The target, the system killer suppression protein from Alphaproteobacteria: MELDFSSKKLRRQMESEAELKKAFGQLAKPIQMRLGVLANAPTLADVPRTPPERCHELKMNLAGRFAVVLKDNWRLIFRPDHQPVPTKEDGGIDPLRVTAIMIEAVDDYHGK

The starting binder, a nanobody (VHH) of 123 residues: EVQLLESGGGLVQPGGSLRLSCAASGFSLWYYAMSWVRQAPGKGPEWVSGISPVLGDTYYADSVKGRFTISRDNSKNTLYLQMNSLRAEDTAVYYCARLFVSAYTGEPTINYRGQGTLVTVSS

Predicted structure:
Amino acid sequence: MELDFSSKKLRRQMESEAELKKAFGQLAKPIQMRLGVLANAPTLADVPRTPPERCHELKMNLAGRFAVVLKDNWRLIFRPDHQPVPTKEDGGIDPLRVTAIMIEAVDDYHGK
Amino acid sequence: EVQLLESGGGLVQPGGSLRLSCAASGFSLWYYAMSWVRQAPGKGPEWVSGISPVLGDTYYADSVKGRFTISRDNSKNTLYLQMNSLRAEDTAVYYCARLFVSAYTGEPTINYRGQGTLVTVSS
């Protein structure tokens, strides 16, 4: 999928192996691997929902955002980068039509 | 806008060398699986070489293994193909390609391709 970043700081941190290591330490390698999977998947539906990625939609106040597992409770948080966001007939996001995403954060939580 | 621009093709004698370049714009090259694909006159496309996203592991078709070297320069956002010991059979239009790669099967498919650069190997 096409990758974009929610801020210039985040883009710079994730543009190279050196910047990833500097900003994220032990999470750098997991982030690097997940970015590769996300970039090379044709659609959000092609991102594994199984380990190690465990791609899933977030709930509550973060509905419409998605996460992949990095390490332990750490997540890479992103959202569909479409206007409007592709939806199924039931109004849920249609992962088969998501071809671009916005990387928003590295965060430590359990799908709240 | 995603763009791929190949250069460095030309006429070379058998046993000679060429280096192809592919300038990428509109994306950061190191996140994506990249490859070289060639098409000889009157033939279908043939995969030549690939480089994995991020880690940069390199892969080669048997027909070019040991003679060709794929590489990238992430600071210049450029992919390269060093071609040594060229043969008449290497005559083709060479394309730089950005791939999708299945996380389940590892199977690549072409997402974007450049305009190509002609390599002619002739005495």

The site combined a helical face of the target with its N-terminus and the loop residues Ala41, Pro42 and Pro48. The binder's CDR1 lay against the helices and reached the N-terminus, CDR2 met target Gln32 and Asn40, and CDR3 stretched from target Glu2 past Asn40 to Pro48. Residues are numbered sequentially along each chain, without an antibody numbering scheme. All structures and binding effects were computed, and none was measured.

Each variant was made from the running best, initially the starting nanobody.

## Variant 1: Ala103→Tyr

Binder Ala103, in CDR3, rested against target Pro48. With tyrosine in its place, predicted binding held about steady, and the mutation was not kept.

Tyr103 still touched Pro48, while its backbone and binder Ser102 formed hydrogen bonds to target Asp46. Neither these bonds nor the added ring appeared to bring a net benefit.

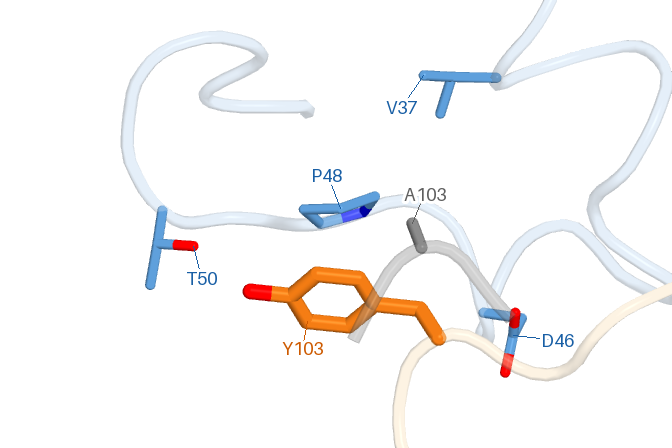
Ala103→Tyr, with the old side chain in gray, the new one in orange, and target Val37, Asp46, Pro48 and Thr50 in blue. Each close-up shows one of several predicted models, with close polar atoms joined by dashes; the text counts only contacts that most of the models share.

## Variant 2: Tyr104→Leu

The next CDR3 residue, Tyr104, also lay against target Pro48 and was changed to leucine. The predicted effect was a looser hold on the target.

The variant could not be placed reliably, so its contacts were unknown. Aromatic rings often stack well on proline, and a branched aliphatic side chain may have been a poor substitute for that flat face.

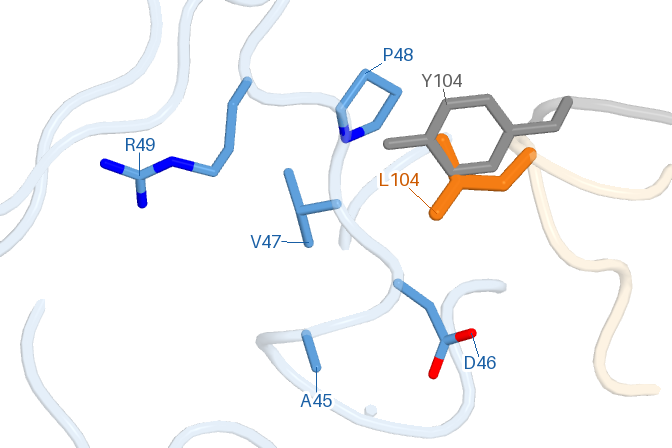
Tyr104→Leu beside target Asp46, Val47, Pro48 and Arg49.

## Variant 3: Phe100→Lys

Phe100, in the binder's CDR3, covered target Ala41 and Pro42. The lysine variant underperformed the running best in predicted binding.

No dependable binding geometry emerged. A plausible cause was the exchange of a rigid hydrophobic ring for a flexible, charged chain over a nonpolar patch.

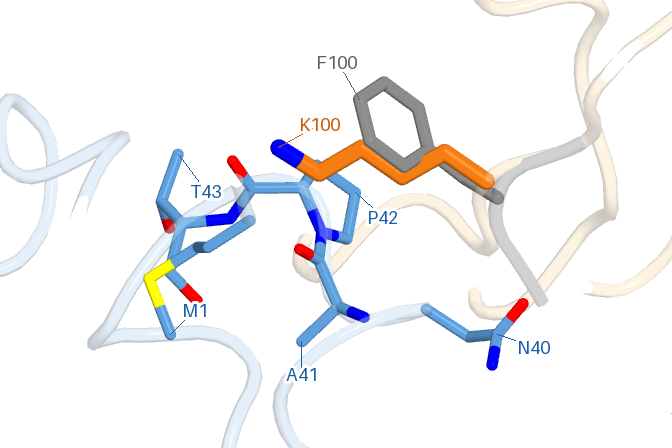
Phe100→Lys, laid onto the earlier design's pose, near target Met1, Asn40, Ala41 and Pro42.

## Variant 4: Tyr104→Gly

Glycine at binder position 104 removed the tyrosine side chain that had met target Pro48. What followed was a decline in predicted binding.

The modelled complex was too uncertain to interpret. Glycine may have made the loop more flexible, but since leucine had also fallen short, loss of the ring was the simpler explanation.

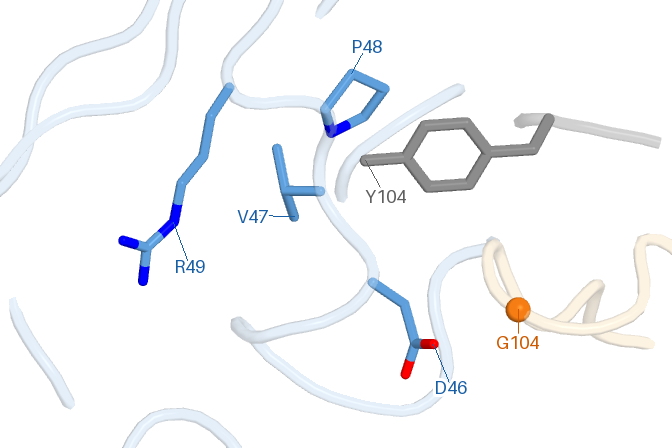
Tyr104→Gly, superimposed on the earlier design's pose, with target Asp46, Val47, Pro48 and Arg49.

## Variant 5: Leu99→Tyr

Leu99, in CDR3, only grazed target Asn40. Set against the running best, the tyrosine variant was predicted to be a weaker binder.

Its position on the target was unresolved, and so marginal an original contact did not explain the loss. The larger ring may have disturbed the shape of CDR3 itself.

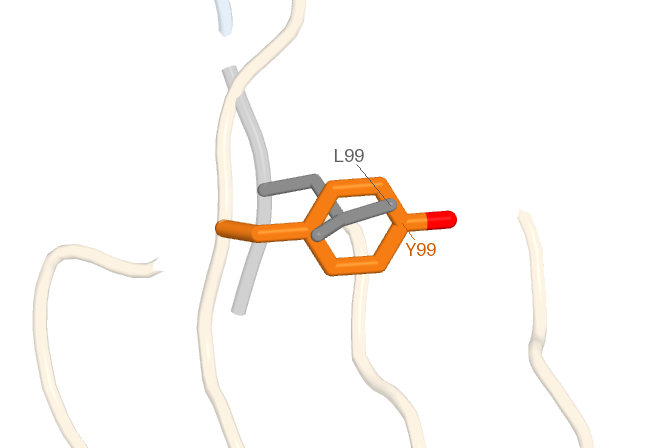
Leu99→Tyr, with no target residue close enough to be drawn.

## Variant 6: Trp30→Arg

Trp30, in CDR1, spread across target Glu15, Ser16, Glu17, Leu20 and Gln32 and formed a hydrogen bond to the Glu15 backbone. With arginine there, predicted binding weakened.

The new side chain's contacts could not be assigned. Although the nearby glutamates might seem to invite a positive charge, the result suggested that this surface was better served by a broad, largely nonpolar ring.

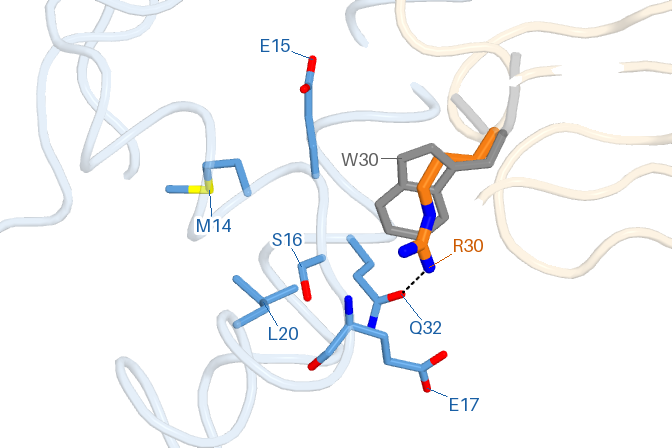
Trp30→Arg among target Glu15, Ser16, Glu17, Leu20 and Gln32.

## Variant 7: Phe100→Gly

Binder Phe100 was changed to glycine, taking its ring away from target Ala41 and Pro42. The binder's computed grip on the target loosened.

No trustworthy pose was found. Because glycine carries no charge, the losses with lysine and glycine together pointed to the missing ring as their common cause.

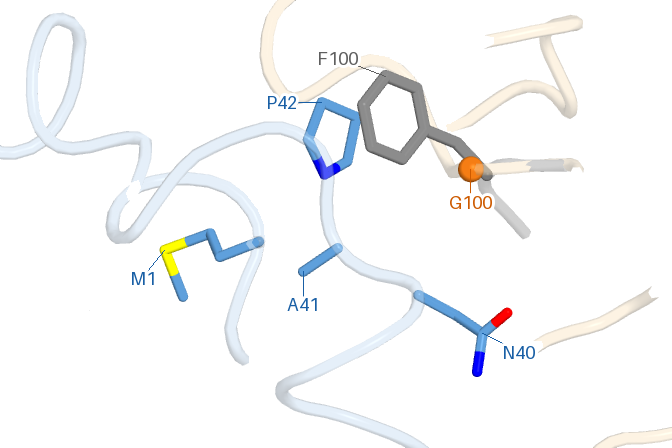
Phe100→Gly, overlaid on the earlier design's pose, with target Met1, Asn40, Ala41 and Pro42.

## Variant 8: Arg98→Gly/Leu99→Tyr

In CDR3, Arg98 formed a salt bridge with target Glu2, and Leu99 brushed target Asn40. The variant carrying glycine and tyrosine at these positions fell far below the running best in predicted binding.

It could not be positioned with any certainty. Leu99→Tyr alone had done less harm, which implicated Arg98→Gly in the further loss, probably through removal of the salt bridge or added flexibility at the base of the loop.

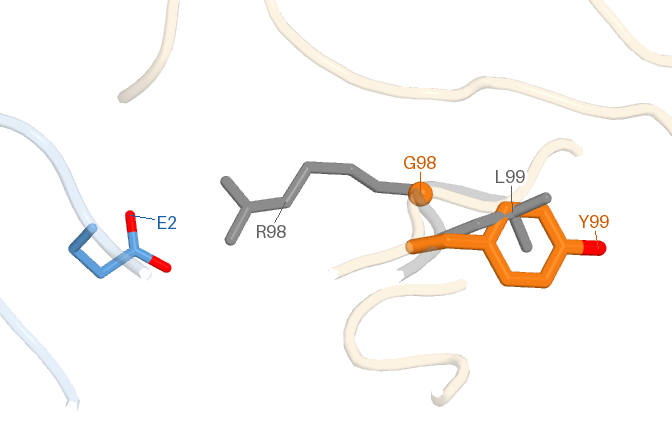
Arg98→Gly/Leu99→Tyr, laid onto the earlier design's pose, with target Glu2.

## Variant 9: Pro53→Gly/Ala103→His

Pro53, in CDR2, touched target Asn40, and Ala103, in CDR3, touched target Pro48. Introducing glycine and histidine, respectively, brought an improvement in predicted binding, and this variant became the running best.

Gly53 made no lasting contact with the target. His103 stayed against Pro48, and its backbone and binder Ser102 formed hydrogen bonds to target Asp46. Elsewhere, binder Phe100 reached target Met1, and the backbone of binder Tyr31 lost its hydrogen bond to target Asn40. This variant alone could not show which mutation was responsible, although the same bonds to Asp46 had brought no gain with Tyr103.

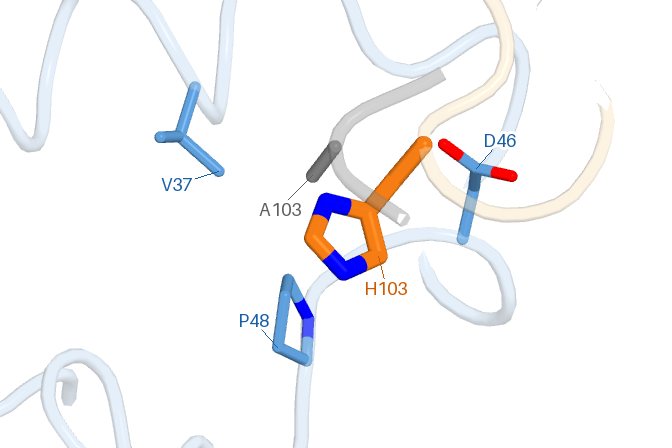
The Ala103→His mutation beside target Val37, Asp46 and Pro48.

## Variant 10: Val101→Gln

Val101, in CDR3, shared a backbone-to-backbone hydrogen bond with target Asn40. Compared with the new running best, the glutamine variant was a weaker binder in the prediction.

Gln101 retained that bond, so the contacts did not account for the difference. Valine's β-branched side chain may have helped hold the backbone in a suitable extended shape.

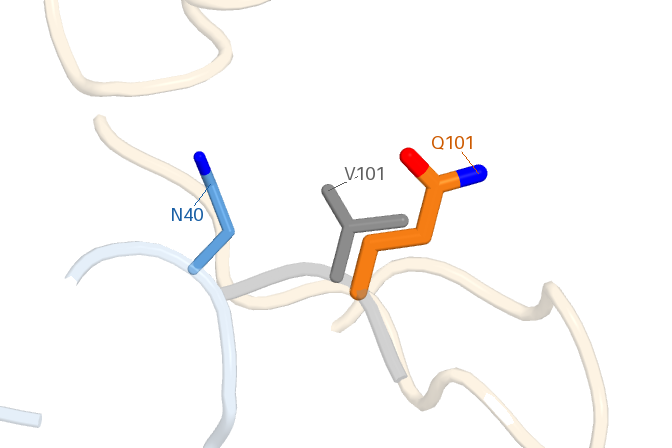
Val101→Gln next to target Asn40.

## Variant 11: Tyr31→Phe/Tyr104→Gly

In the running best, CDR1 residue Tyr31 formed a hydrogen bond to the backbone of target Met14 and leaned on target Leu35, while binder Tyr104 lay against target Asp46. With phenylalanine at 31 and glycine at 104, predicted binding weakened sharply.

The arrangement of the complex was left in doubt. Tyr104→Gly had already been unfavorable in the starting design. The steeper fall hinted that the Tyr31 hydroxyl also mattered, but Tyr31→Phe was not tested alone.

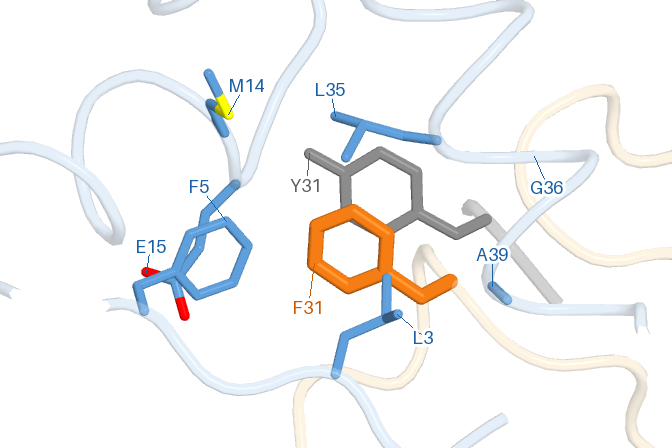
The Tyr31→Phe mutation among target Leu3, Phe5, Met14, Glu15 and Leu35.

## Variant 12: His103→Ala

Binder His103, which touched target Pro48 and bonded through its backbone to target Asp46, was changed back to alanine. The predicted hold on the target tightened, giving a new running best that differed from the start only by Pro53→Gly.

Ala103 kept the Pro48 contact, binder Tyr104 returned to Pro48, and binder Val101 settled against target Asn40. The hydrogen bonds to Asp46 disappeared, as did the bond from binder Trp30 to target Glu15 and the contact of binder Phe100 with target Met1.

The reversion isolated Pro53→Gly as the source of the earlier gain. Since Gly53 had no steady partner on the target, it may have acted by freeing CDR2 from proline's backbone constraint.

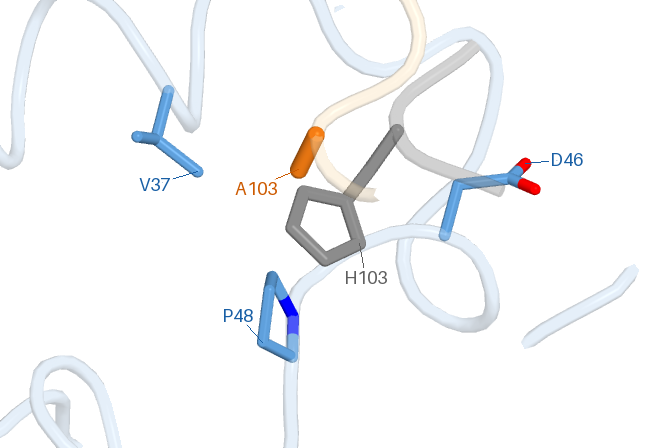
His103→Ala beside target Val37, Asp46 and Pro48.

## Variant 13: Ser52→Phe

Ser52, in CDR2, had no persistent contact with the target. The phenylalanine variant outperformed the running best in predicted binding, and the mutation was carried forward with Pro53→Gly.

Phe52 made no steady contact either, and binder Leu55 eased away from target Met33. The contacts left the gain unexplained, although the ring might have supported the binder's own loops.

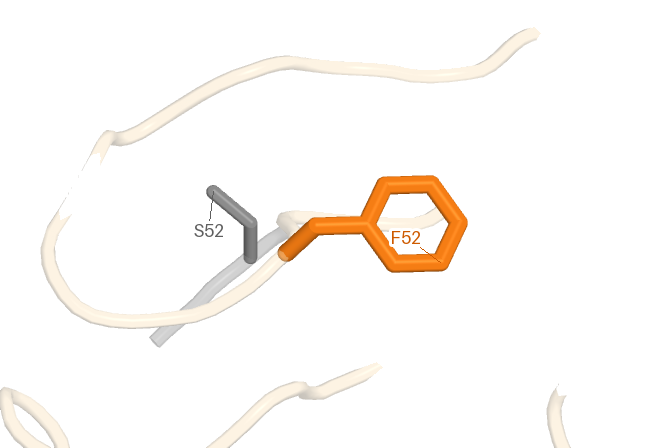
Ser52→Phe, with no target residue near enough to appear.

## Variant 14: Phe100→Leu

Binder Phe100 still spanned target Ala41 and Pro42. Introducing leucine led to a decline in predicted binding.

Leu100 reached Pro42 but not Ala41. Binder Val101 lost its packing against target Asn40, and binder Tyr104 shifted from target Pro48 to Asp46. Binder Val54 gained a contact with target Gly36, and binder Tyr112 a hydrogen bond to target Glu2, evidently without making up the difference. Hydrophobic character alone seemed insufficient at position 100.

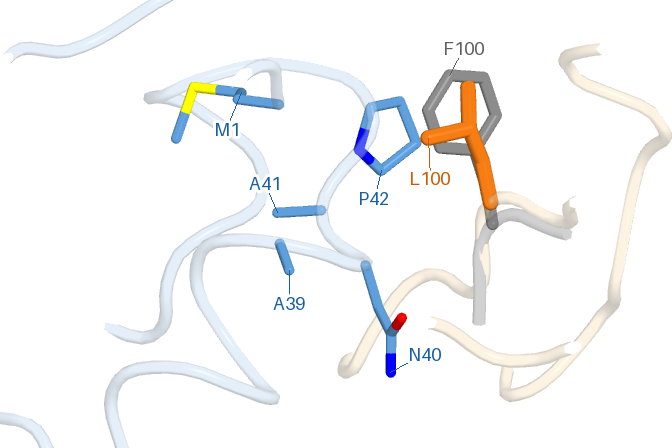
Phe100→Leu near target Met1, Ala39, Asn40, Ala41 and Pro42.

## Variant 15: Phe100→Ile

Isoleucine next replaced the binder's Phe100 ring over target Ala41 and Pro42. Set against the running best, this variant was predicted to be a far weaker binder.

Ile100 likewise touched only Pro42. Binder Tyr32 lost its hydrogen bond to the backbone of target Leu3, and binder Val101 no longer nestled against target Asn40. Binder Val54 met target Met33, and binder Ser102 and Ala103 bonded to target Asp46. Every replacement of Phe100 had lacked an aromatic ring, and isoleucine's branching close to the backbone may have imposed a further cost.

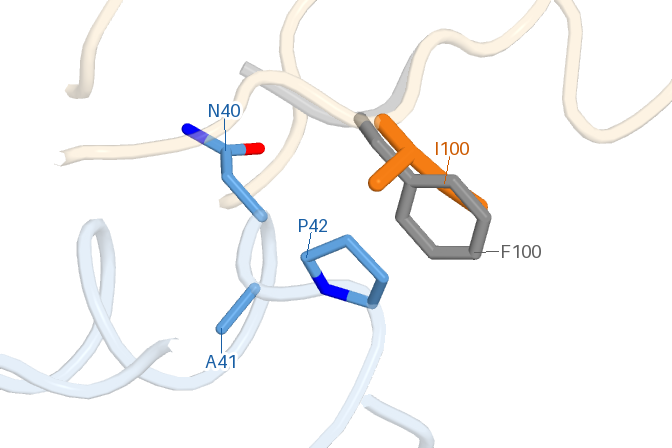
Phe100→Ile near target Asn40, Ala41 and Pro42.

## Variant 16: Leu55→Lys/Arg98→Tyr

Leu55, in CDR2, made glancing contact with target Lys29 and Met33, while binder Arg98 paired with target Glu2. With lysine at 55 and tyrosine at 98, predicted binding weakened greatly.

Neither new residue engaged the target steadily. Binder Ser28 and Ser102 gained hydrogen bonds to the target's Glu15 backbone and Asp46, respectively, and binder Phe100 took over from Val101 in resting on target Asn40. Loss of the salt bridge was a likely contributor, as in variant 8. Lys55 may also have been repelled by target Lys29, and the two effects could not be separated.

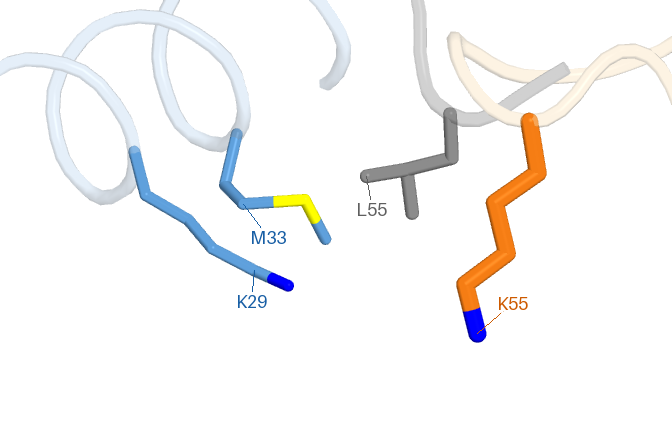
The Leu55→Lys mutation beside target Lys29 and Met33.

## Variant 17: Trp30→Phe

Binder Trp30, which by now touched target Ser16, Glu17 and Gln32 without its original hydrogen bond, was changed to phenylalanine. The predicted effect was a tighter hold, and the variant became the running best.

Phe30 kept those contacts and added target Glu15 and Leu20. With the indole no longer donating a hydrogen bond to the target, the smaller ring probably gave up little and fitted more closely, while preserving the aromatic face that arginine had lacked.

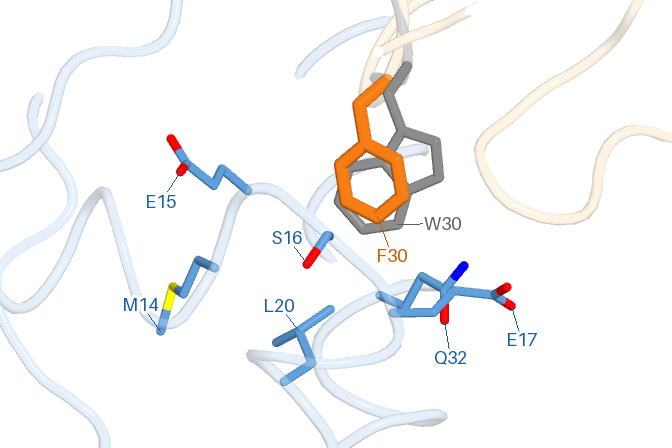
Trp30→Phe among target Glu15, Ser16, Glu17, Leu20 and Gln32.

## The resulting design

The best design overall carried Trp30→Phe/Ser52→Phe/Pro53→Gly. It was predicted to bind far better than the starting nanobody, and its interface was modelled with confidence.

Its sequence: EVQLLESGGGLVQPGGSLRLSCAASGFSLFYYAMSWVRQAPGKGPEWVSGIFGVLGDTYYADSVKGRFTISRDNSKNTLYLQMNSLRAEDTAVYYCARLFVSAYTGEPTINYRGQGTLVTVSS

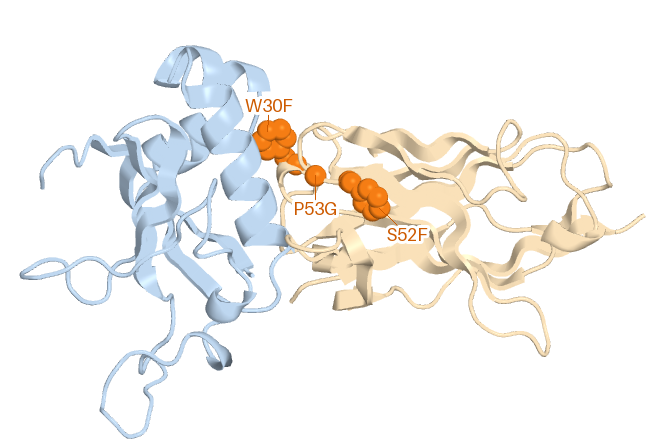
The whole final complex, with the target in pale blue, the binder in pale orange and the side chains that differ from the start as orange spheres.

The predictions favored aromatic side chains at the main contacts. In CDR1, phenylalanine at 30 suited the surface around target Glu17 and Leu20 better than tryptophan or arginine. Binder Tyr31 lay among target Leu3, Phe5, Met14 and Leu35 and bonded to the Met14 backbone, while binder Tyr32 covered target Ala39 and bonded to the backbone of Met1 and Leu3. In CDR3, Phe100 over target Ala41 and Pro42, and Tyr104 against target Pro48, outperformed every replacement tried.

The favored polar contacts were the salt bridge from binder Arg98 to target Glu2 and the backbone hydrogen bonds from binder Ala33 and Val101 to target Asn40. Around them, the binder did best with leucine at 99, valine at 101, phenylalanine at 52 and glycine at 53, the last two apparently acting indirectly. Alanine was sufficient at 103.

The predictions argued against trading the contact rings for charged or aliphatic side chains or glycine, and against removing Arg98, although that was tested only alongside other mutations. They also gave no reason to pursue hydrogen bonds to target Asp46, which appeared in better, unchanged and worse variants alike and were absent from the best design.